The starting design is a 75-residue minibinder that rests its second and third helices against a Uma2 family endonuclease from Micromonospora.

Target: MARAMNISGELRAALRAPAREAGLHVLEAVNVRLRPGRIPIPDLVITGPIDFDELNVEAGDVRLVCEIITPSNASTDKVLKMHYYASAGIEWYLLVEQANGTLHLYRRQGGHYIEQCVTRPGDLLVLTEPVKVTIRPEELLP

Starting design: MTKEEKLAKLEEDIATTKRIIRRKERDPGTSADNLEDARTLLGLIQEAYETVKNGGELPPGSLPDFQAQINLLAQ

Predicted starting complex, target first:
């Protein structure tokens, strides 16, 4: 619990200023409505303009979803959730390994997510969309 | 694994997932979301089967990931 929350918080901090400059929002643990009846709560999202007084964020407003994974739950995030997010039209999917901060970046292509890169500790993730930022995996750890 | 071994494993996974779906369809305790997950998994495994049959490659770890999801749904 605490390790995943720390990673989410560090990631939000790294994304906050770049997102603001792009007119986007970084939110943690919000309800995202993919369709009626399917409303996951991803660890972190980057959205465009939204109504902050609504209970749910609509999938159409979401640019990126991030999930923080462990070996015990990775298959769900890589099989079912990946499918549901891609079907909802969400352009970017980011998986963060809880143990070491390794980043797996996916982009939606043809209705499916295609892995763009894997960034391990010691390397840089250079993101240009949806925001312009450089992330070091090890900086997400306590 | 060879192409033939991958196809055999995927055929087994398809058969297992279909059996799980039939069980869930008869069980009034199954939530709509749980049944949808099982049907979605079946579709994904069938797509993987066609990919391999046509000479394509699966993302690394696909077969263990399918097995893990099957195991969770079987509970």
């Amino acid at each position: 619990m605490a390790r995943a929350m720390n990673i989410s918080g560090e990631l939000r901090a790294a994304l906050r200023a770049p997102a603001r400059e792009a007119g986007l929002h970084v939110l943690e643990a919000v309800n995202v409505r993919l369709r009626p009846g399917r409303i996951p709560i991803p660890d972190l999202v980057i959205t465009g303009p939204i109504d902050f007084d609504e209970l749910n964020v609509e999938a159409g407003d979401v640019r990126l979803v991030c999930e923080i994974i462990t070996p015990s739950n990775a298959s769900t995030d890589k099989v079912l959730k990946m499918h549901y997010y891609a079907s909802a039209g969400i352009e970017w999917y980011l998986l963060v390994e809880q143990a070491n901060g390794t980043l797996h970046l996916y982009r939606r292509q043809g209705g499916h997510y295609i892995e763009q890169c894997v960034t391990r500790p010691g390397d840089l993730l250079v993101l240009t969309e949806p925001v312009k930022v450089t992330i070091r995996p090890e900086e997400l750890l306590p | 694994m060879t192409k033939e071994e991958k196809l055999a494993k995927l055929e087994e996974d398809i058969a297992t997932t279909k059996r799980i779906i039939r069980r869930k369809e008869r069980d009034p305790g199954t939530s709509a979301d749980n049944l949808e997950d099982a049907r979605t998994l079946l579709g994904l495994i069938q797509e993987a089967y066609e990919t391999v049959k046509n000479g394509g490659e699966l993302p690394p770890g696909s077969l263990p990931d399918f097995q893990a999801q099957i195991n969770l749904l079987a509970q």

On helix 2, the binder's Glu36 and Asp37 form salt bridges with arginines in a target loop, while its Thr40 and Leu44 cover a helical patch made of target Val79, Leu80, His83 and Tyr84. On helix 3, the binder's Phe66 meets target Val79, and its Gln69 hydrogen-bonds to target Ser75 and Thr76.

All structures and effects on binding here are computed, not measured. Each mutant is made from and compared with the baseline, the best design so far. Residues belong to the binder unless marked as the target's.

## Mutant 1

Problem: What follows from changing aspartate 33 to leucine and threonine 40 to valine, both on helix 2?

Solution: The pair is predicted to be helpful and becomes the baseline. Valine covers target Leu80, His83 and Tyr84 as the similarly shaped threonine does, and position 33 still only grazes target Gly37 and Arg38. These unchanged contacts leave the gain unexplained.

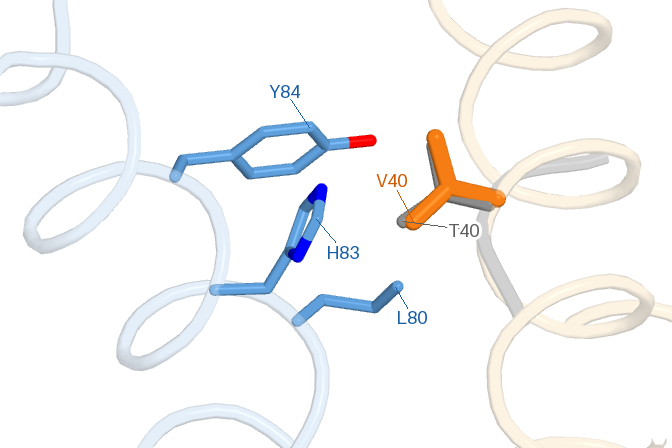
Threonine 40 to valine beside target Leu80, His83 and Tyr84, with the old side chain gray, the new one orange and target residues blue. Here and below, any dashes link polar atoms that lie close in one sampled model; some don't hold up in repeat predictions, and the text doesn't count them.

## Mutant 2

Problem: How does the binder fare with aspartate 37 to tyrosine and, on helix 3, leucine 72 to glutamate?

Solution: It comes out far behind in the prediction, with no reliable placement on the target. Asp37 pairs with target Arg38, lies against target Leu80 and hydrogen-bonds to target Tyr84, an arrangement that a bulky, neutral ring probably cannot keep. Leu72 has little contact to lose, though its replacement may also matter.

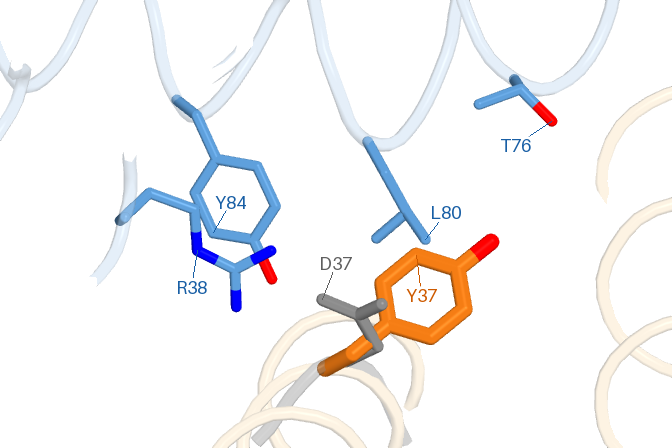
Aspartate 37 to tyrosine, laid onto the baseline's pose, near target Arg38, Leu80 and Tyr84.

## Mutant 3

Problem: What if aspartate 37 to tyrosine accompanies three helix 3 mutations: aspartate 65 to tryptophan, alanine 68 to aspartate and glutamine 69 to lysine?

Solution: The calculation strongly disfavors this set and cannot place it confidently. The acids that pair with target Arg38 and Lys78 are gone, as is the amide that bonds to target Ser75 and Thr76. Any of these losses could contribute.

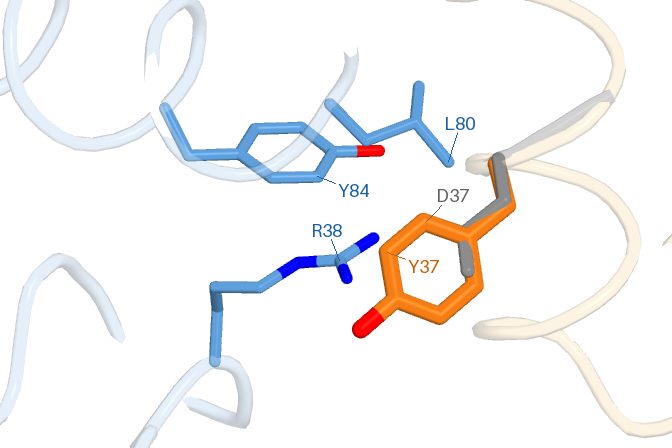
Aspartate 37 to tyrosine, overlaid on the baseline, with target Arg38, Leu80 and Tyr84.

## Mutant 4

Problem: What is the effect of returning valine 40 to threonine while changing alanine 68 to glutamine?

Solution: This mutant outperforms the baseline in silico and replaces it. Thr40 keeps the packing and adds a hydrogen bond to target Tyr84. Where alanine only brushes target Ser75, the longer Gln68 hydrogen-bonds to it and to the target backbone at Pro71, Ser72 and Ser75. Either mutation's new bonds could explain the gain.

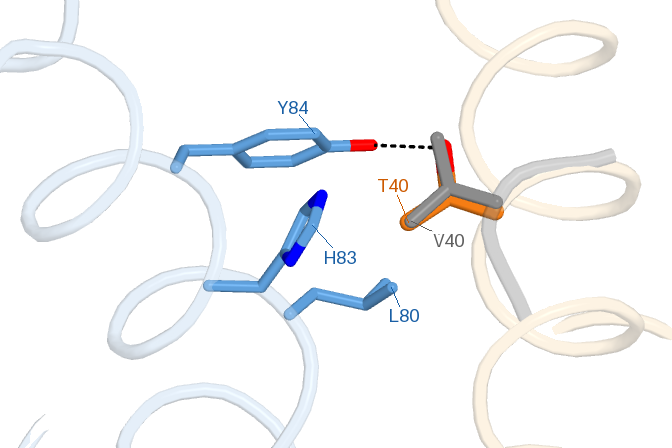
Valine 40 to threonine beside target Leu80, His83 and Tyr84.

## Mutant 5

Problem: Do leucine 41 to serine, on helix 2, and aspartate 65 to phenylalanine help or hurt?

Solution: They are predicted to weaken binding greatly, and the binder's position becomes uncertain. Phenylalanine cannot replace Asp65's salt bridge to target Lys78. Leu41 only skims target Val79 and Leu80, but may support the binder's own fold.

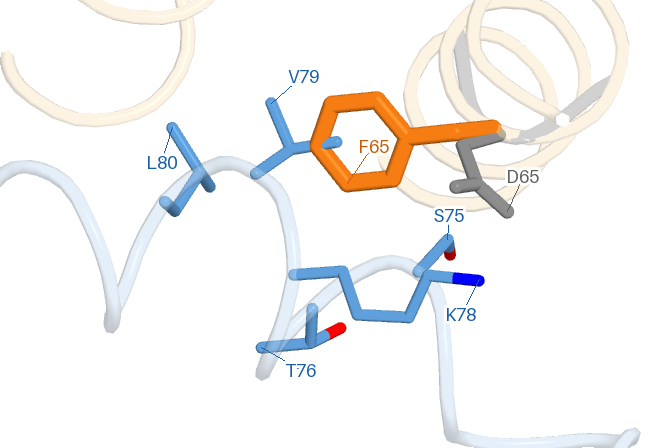
Aspartate 65 to phenylalanine, in the baseline's pose, near target Ser75, Lys78 and Val79.

## Mutant 6

Problem: How does helix 2 respond to leucine 41 to glutamate with leucine 44 to alanine?

Solution: The pair is predicted to be very harmful, and no trustworthy complex emerges. Alanine is probably too short to cover target Val79 and His83 as Leu44 does, while glutamate would bring a charge near the nonpolar target Val79 and Leu80.

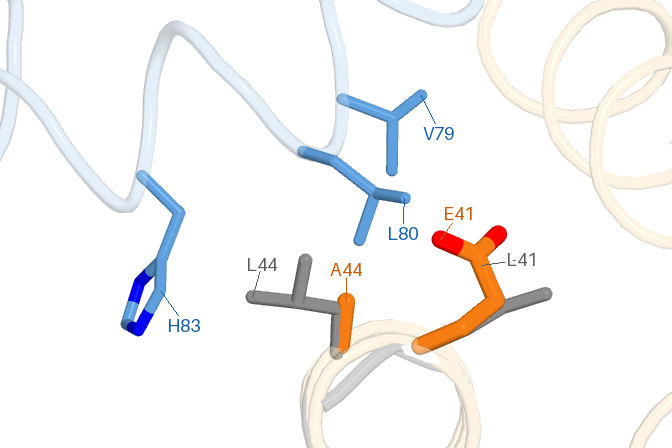
Leucine 44 to alanine and leucine 41 to glutamate, overlaid on the baseline, with target Val79, Leu80 and His83.

## Mutant 7

Problem: What comes of lysine 3 to arginine and aspartate 13 to tyrosine on helix 1, plus glutamine 68 to alanine and leucine 72 to lysine?

Solution: The calculation favors the combination, and all four mutations enter the baseline. Unlike leucine, Lys72 forms a salt bridge with target Asp77, and it rests more fully against target Thr76. Ala68 gives up glutamine's hydrogen bonds but stays against target Ser75, and neither helix 1 position makes lasting target contact.

Nearby, Asp65 gains packing against target Lys78, and Gln69 gains bonds to the target backbone at Thr76 and Leu80 while losing one to target Ser75. Thr40 loses its bond to target Tyr84, and Leu44 leaves target Val79. The new salt bridge is a plausible source of the gain, though it is not isolated.

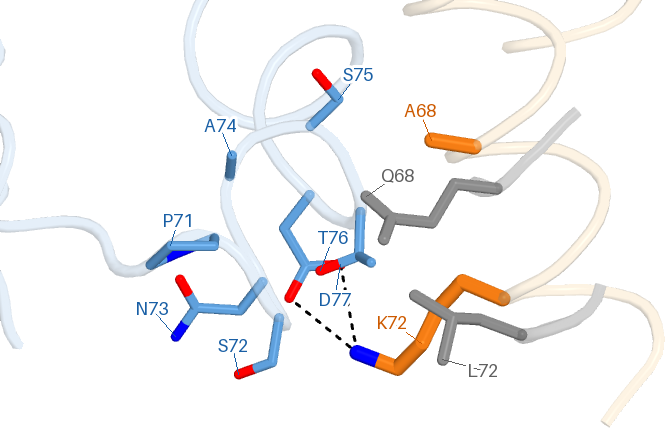
Glutamine 68 to alanine and leucine 72 to lysine along target Pro71 through Asp77.

## Mutant 8

Problem: What do two larger side chains do, from threonine 40 to phenylalanine and alanine 68 to leucine?

Solution: The mutant underperforms badly in silico and finds no convincing fit. Thr40 already lies against target Leu80, His83 and Tyr84, so a site that accepts valine may lack room for a ring. Position 68 accommodates glutamine, making size alone a less likely problem there.

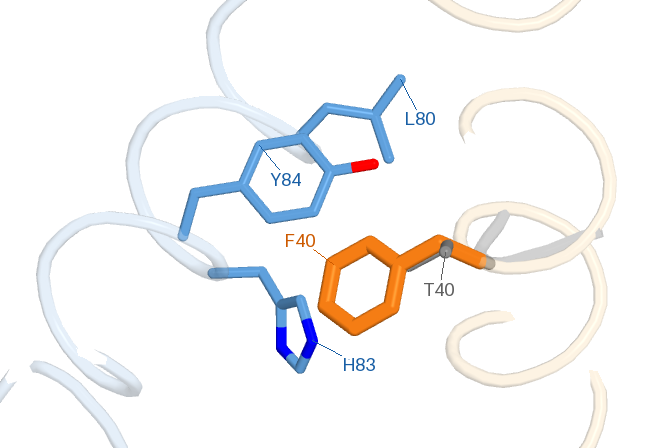
Threonine 40 to phenylalanine, in the baseline's pose, beside target Leu80, His83 and Tyr84.

## Mutant 9

Problem: Where does helix 3 stand with aspartate 65 to threonine and lysine 72 to asparagine?

Solution: These mutations are predicted to weaken binding sharply. Thr65 touches target Ser75 and Val79 instead of pairing with target Lys78, and Asn72 loses the bridge to target Asp77 and hardly reaches target Thr76. Phe66 and Ala68 also lose their packing. Neutral polar groups appear to be poor substitutes for these two charges together.

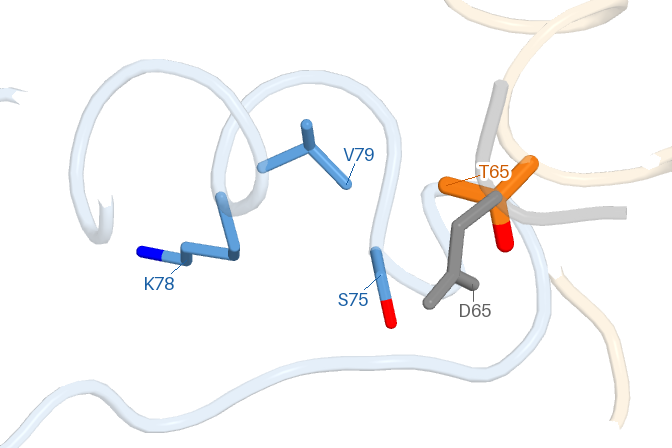
Aspartate 65 to threonine with target Ser75, Lys78 and Val79.

## Mutant 10

Problem: What happens with leucine 33 to lysine, glutamate 36 to glutamine, aspartate 37 to arginine and phenylalanine 66 to methionine?

Solution: The set is heavily disfavored by the calculation, which leaves its placement unresolved. In the baseline, Glu36 pairs with target Arg35 and Arg38, and Asp37 with the latter. Removing both acids and adding positive charges probably turns attraction into repulsion. Losing the ring against target Val79 may add to the cost.

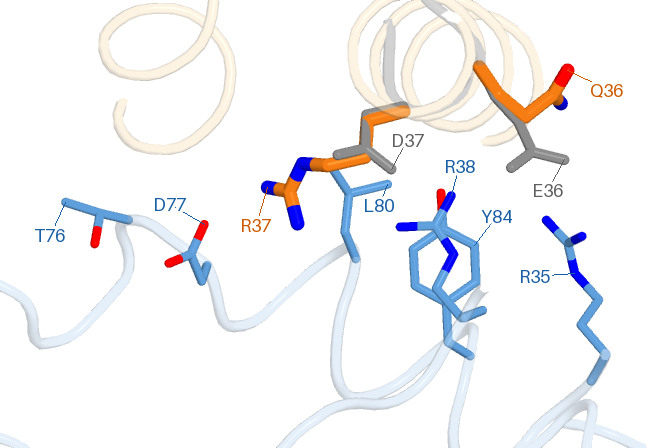
Aspartate 37 to arginine and glutamate 36 to glutamine, overlaid on the baseline, near target Arg35, Arg38 and Tyr84.

## Mutant 11

Problem: How do aspartate 37 to glutamine and leucine 41 to methionine compare with the baseline?

Solution: They come out far behind in the prediction, without a dependable pose. Methionine stays nonpolar and glutamine can still hydrogen-bond, but the latter is longer than aspartate and offers target Arg38 no charge. Polarity alone may be insufficient at position 37.

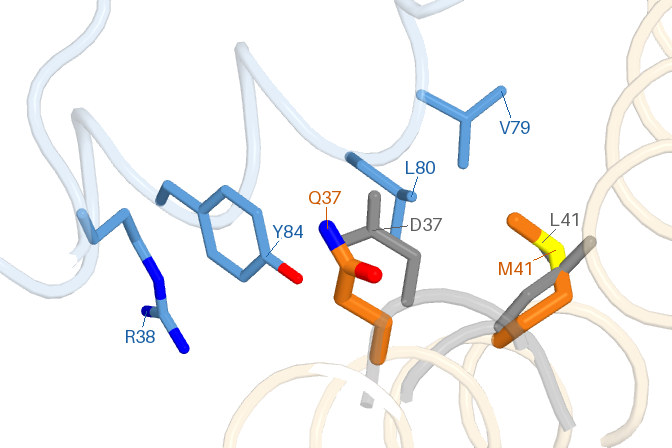
Aspartate 37 to glutamine and leucine 41 to methionine with target Arg38, Val79, Leu80 and Tyr84.

## Mutant 12

Problem: What results from leucine 41 to tyrosine with lysine 72 to glutamine?

Solution: The change is predicted to be very harmful. Tyr41 gains packing against target Val79, and Gln72 stays against target Thr76, but the salt bridge to target Asp77 disappears. As in mutant 9, the lost charge is a likely cause, although tyrosine's bulk could share the blame.

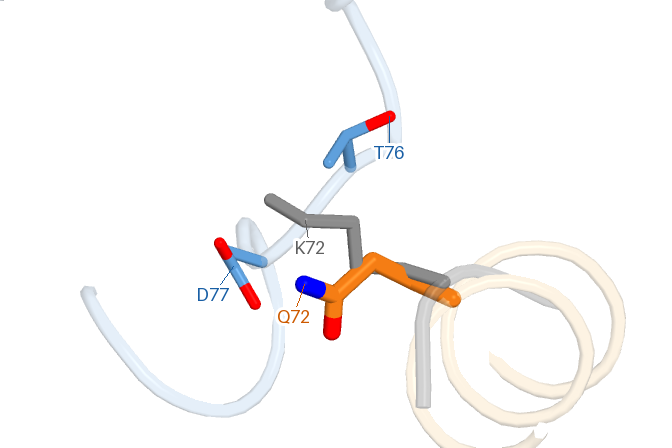
Lysine 72 to glutamine beside target Thr76 and Asp77.

## Mutant 13

Problem: How does the interface take leucine 44 to histidine and glutamine 69 to phenylalanine?

Solution: In silico, this mutant underperforms by a wide margin and cannot be positioned reliably. Gln69 hydrogen-bonds to the target backbone at Thr76, Val79 and Leu80, which a phenyl ring cannot do. Histidine also puts a more polar group where leucine meets target His83.

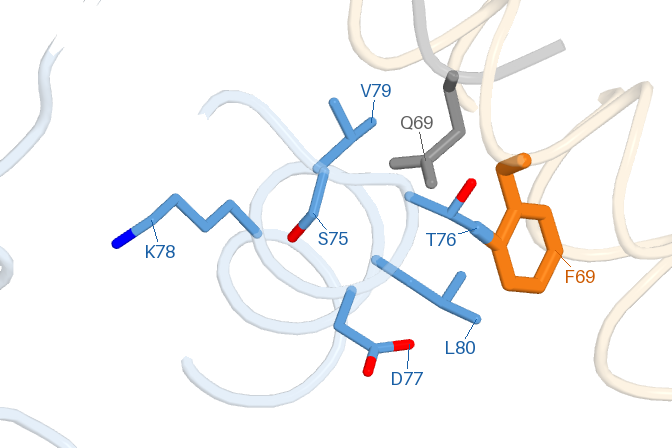
Glutamine 69 to phenylalanine along target Ser75 through Leu80.

## Mutant 14

Problem: What should we expect from aspartate 37 to proline and alanine 68 to arginine?

Solution: Binding is predicted to weaken greatly, with no clear bound arrangement. Proline cannot make aspartate's polar contacts with target Arg38 and Tyr84, and it may distort helix 2. Arginine's effect beside target Ser75 cannot be separated from this.

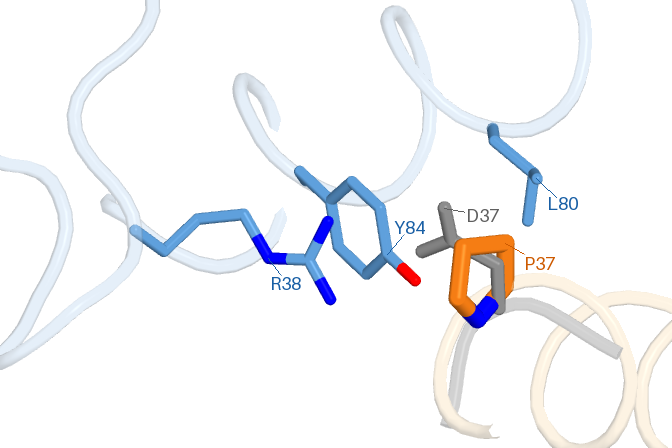
Aspartate 37 to proline, in the baseline's pose, with target Arg38, Leu80 and Tyr84.

## Mutant 15

Problem: What about threonine 30 to valine in a loop, with leucine 33 to glutamine, leucine 44 to isoleucine and isoleucine 45 to valine on helix 2?

Solution: The mutant comes out behind in the prediction. Gln33 settles against target Arg38, Ile44 reaches target Val79 as well as His83, and Thr40 and Glu47 gain hydrogen bonds to target Tyr84 and His112, respectively. Positions 30 and 45 still make no lasting target contact. Gln69 loses its bond to the backbone of target Leu80, but the contacts do not clearly explain the decline.

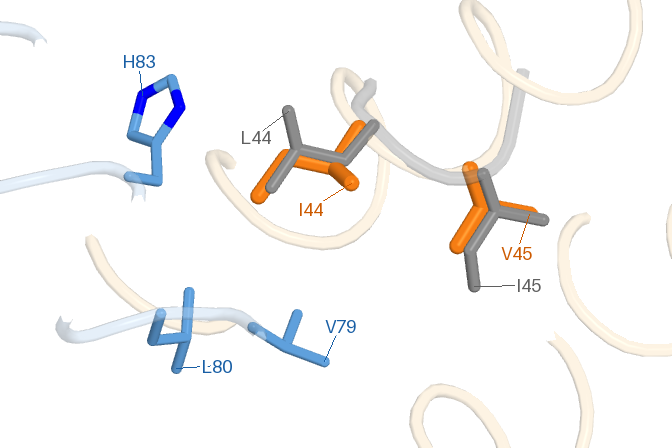
Leucine 44 to isoleucine and isoleucine 45 to valine with target Val79, Leu80 and His83.

## Mutant 16

Problem: How do leucine 33 to glutamine, glutamate 36 to lysine, aspartate 37 to tryptophan and aspartate 65 to histidine fare together?

Solution: The calculation strongly disfavors them and yields no credible pose. The acidic partners of target Arg35, Arg38 and Lys78 all vanish, probably loosening both helices' hold, and Lys36 may repel the arginines.

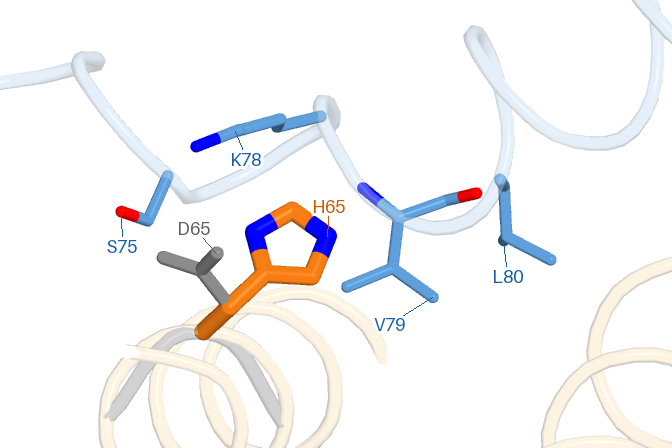
Aspartate 65 to histidine, overlaid on the baseline, near target Ser75, Lys78 and Val79.

## Mutant 17

Problem: What is the effect of glutamate 36 to aspartate, leucine 41 to valine, phenylalanine 66 to leucine and glutamine 69 to methionine?

Solution: Together they are predicted to be very harmful, leaving the binder's placement in doubt. Methionine lacks the amide that Gln69 offers the target backbone. The other mutations keep their chemical class but shrink, perhaps falling short of the target's arginines and its Val79.

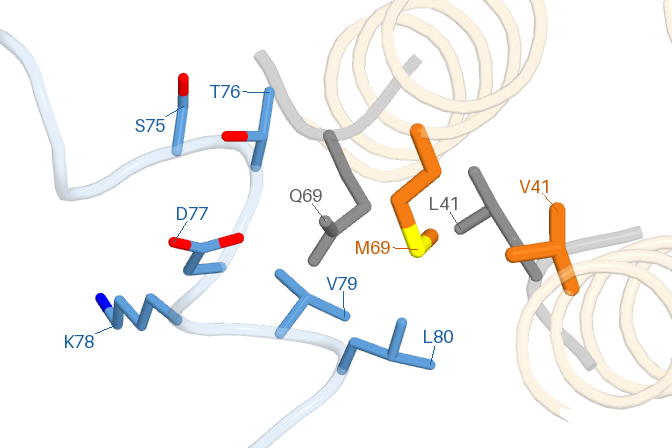
Glutamine 69 to methionine and leucine 41 to valine along target Ser75 through Leu80.

## The resulting design

Mutant 7 is the best overall and comes out far ahead of the start in the prediction. It carries lysine 3 to arginine, aspartate 13 to tyrosine, aspartate 33 to leucine and leucine 72 to lysine.

Final design: MTREEKLAKLEEYIATTKRIIRRKERDPGTSALNLEDARTLLGLIQEAYETVKNGGELPPGSLPDFQAQINKLAQ

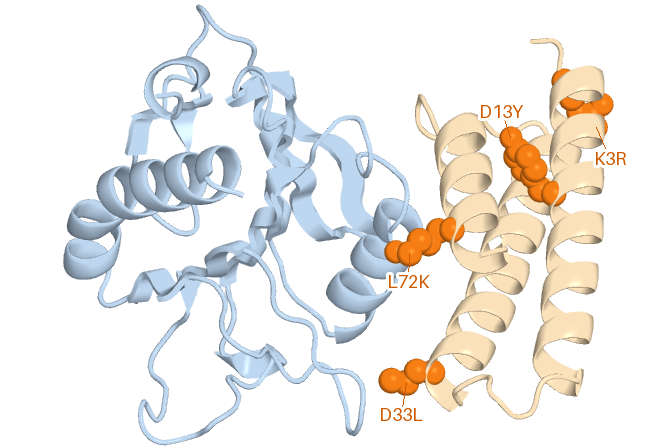
The final complex, with the target pale blue, the binder pale orange and side chains that differ from the start as orange spheres.

## What the target wants

Every mutant combines several mutations, so preferences at single positions are inferences. The predictions favor matched charges around a nonpolar patch: Glu36 and Asp37 facing the target's arginine loop, Asp65 facing target Lys78, and Lys72 facing target Asp77.

On the patch, they favor a compact threonine or valine at position 40, Leu44 against target His83, Phe66 against target Val79, and the amide of Gln69 for the target backbone. Position 68 accepts alanine or glutamine, and Leu41 seems worth keeping despite its slight contact.

The predictions argue against neutralizing or reversing the paired charges, putting a ring at position 40, shrinking Leu44 to alanine or replacing Gln69. Extra contacts alone do not ensure stronger predicted binding.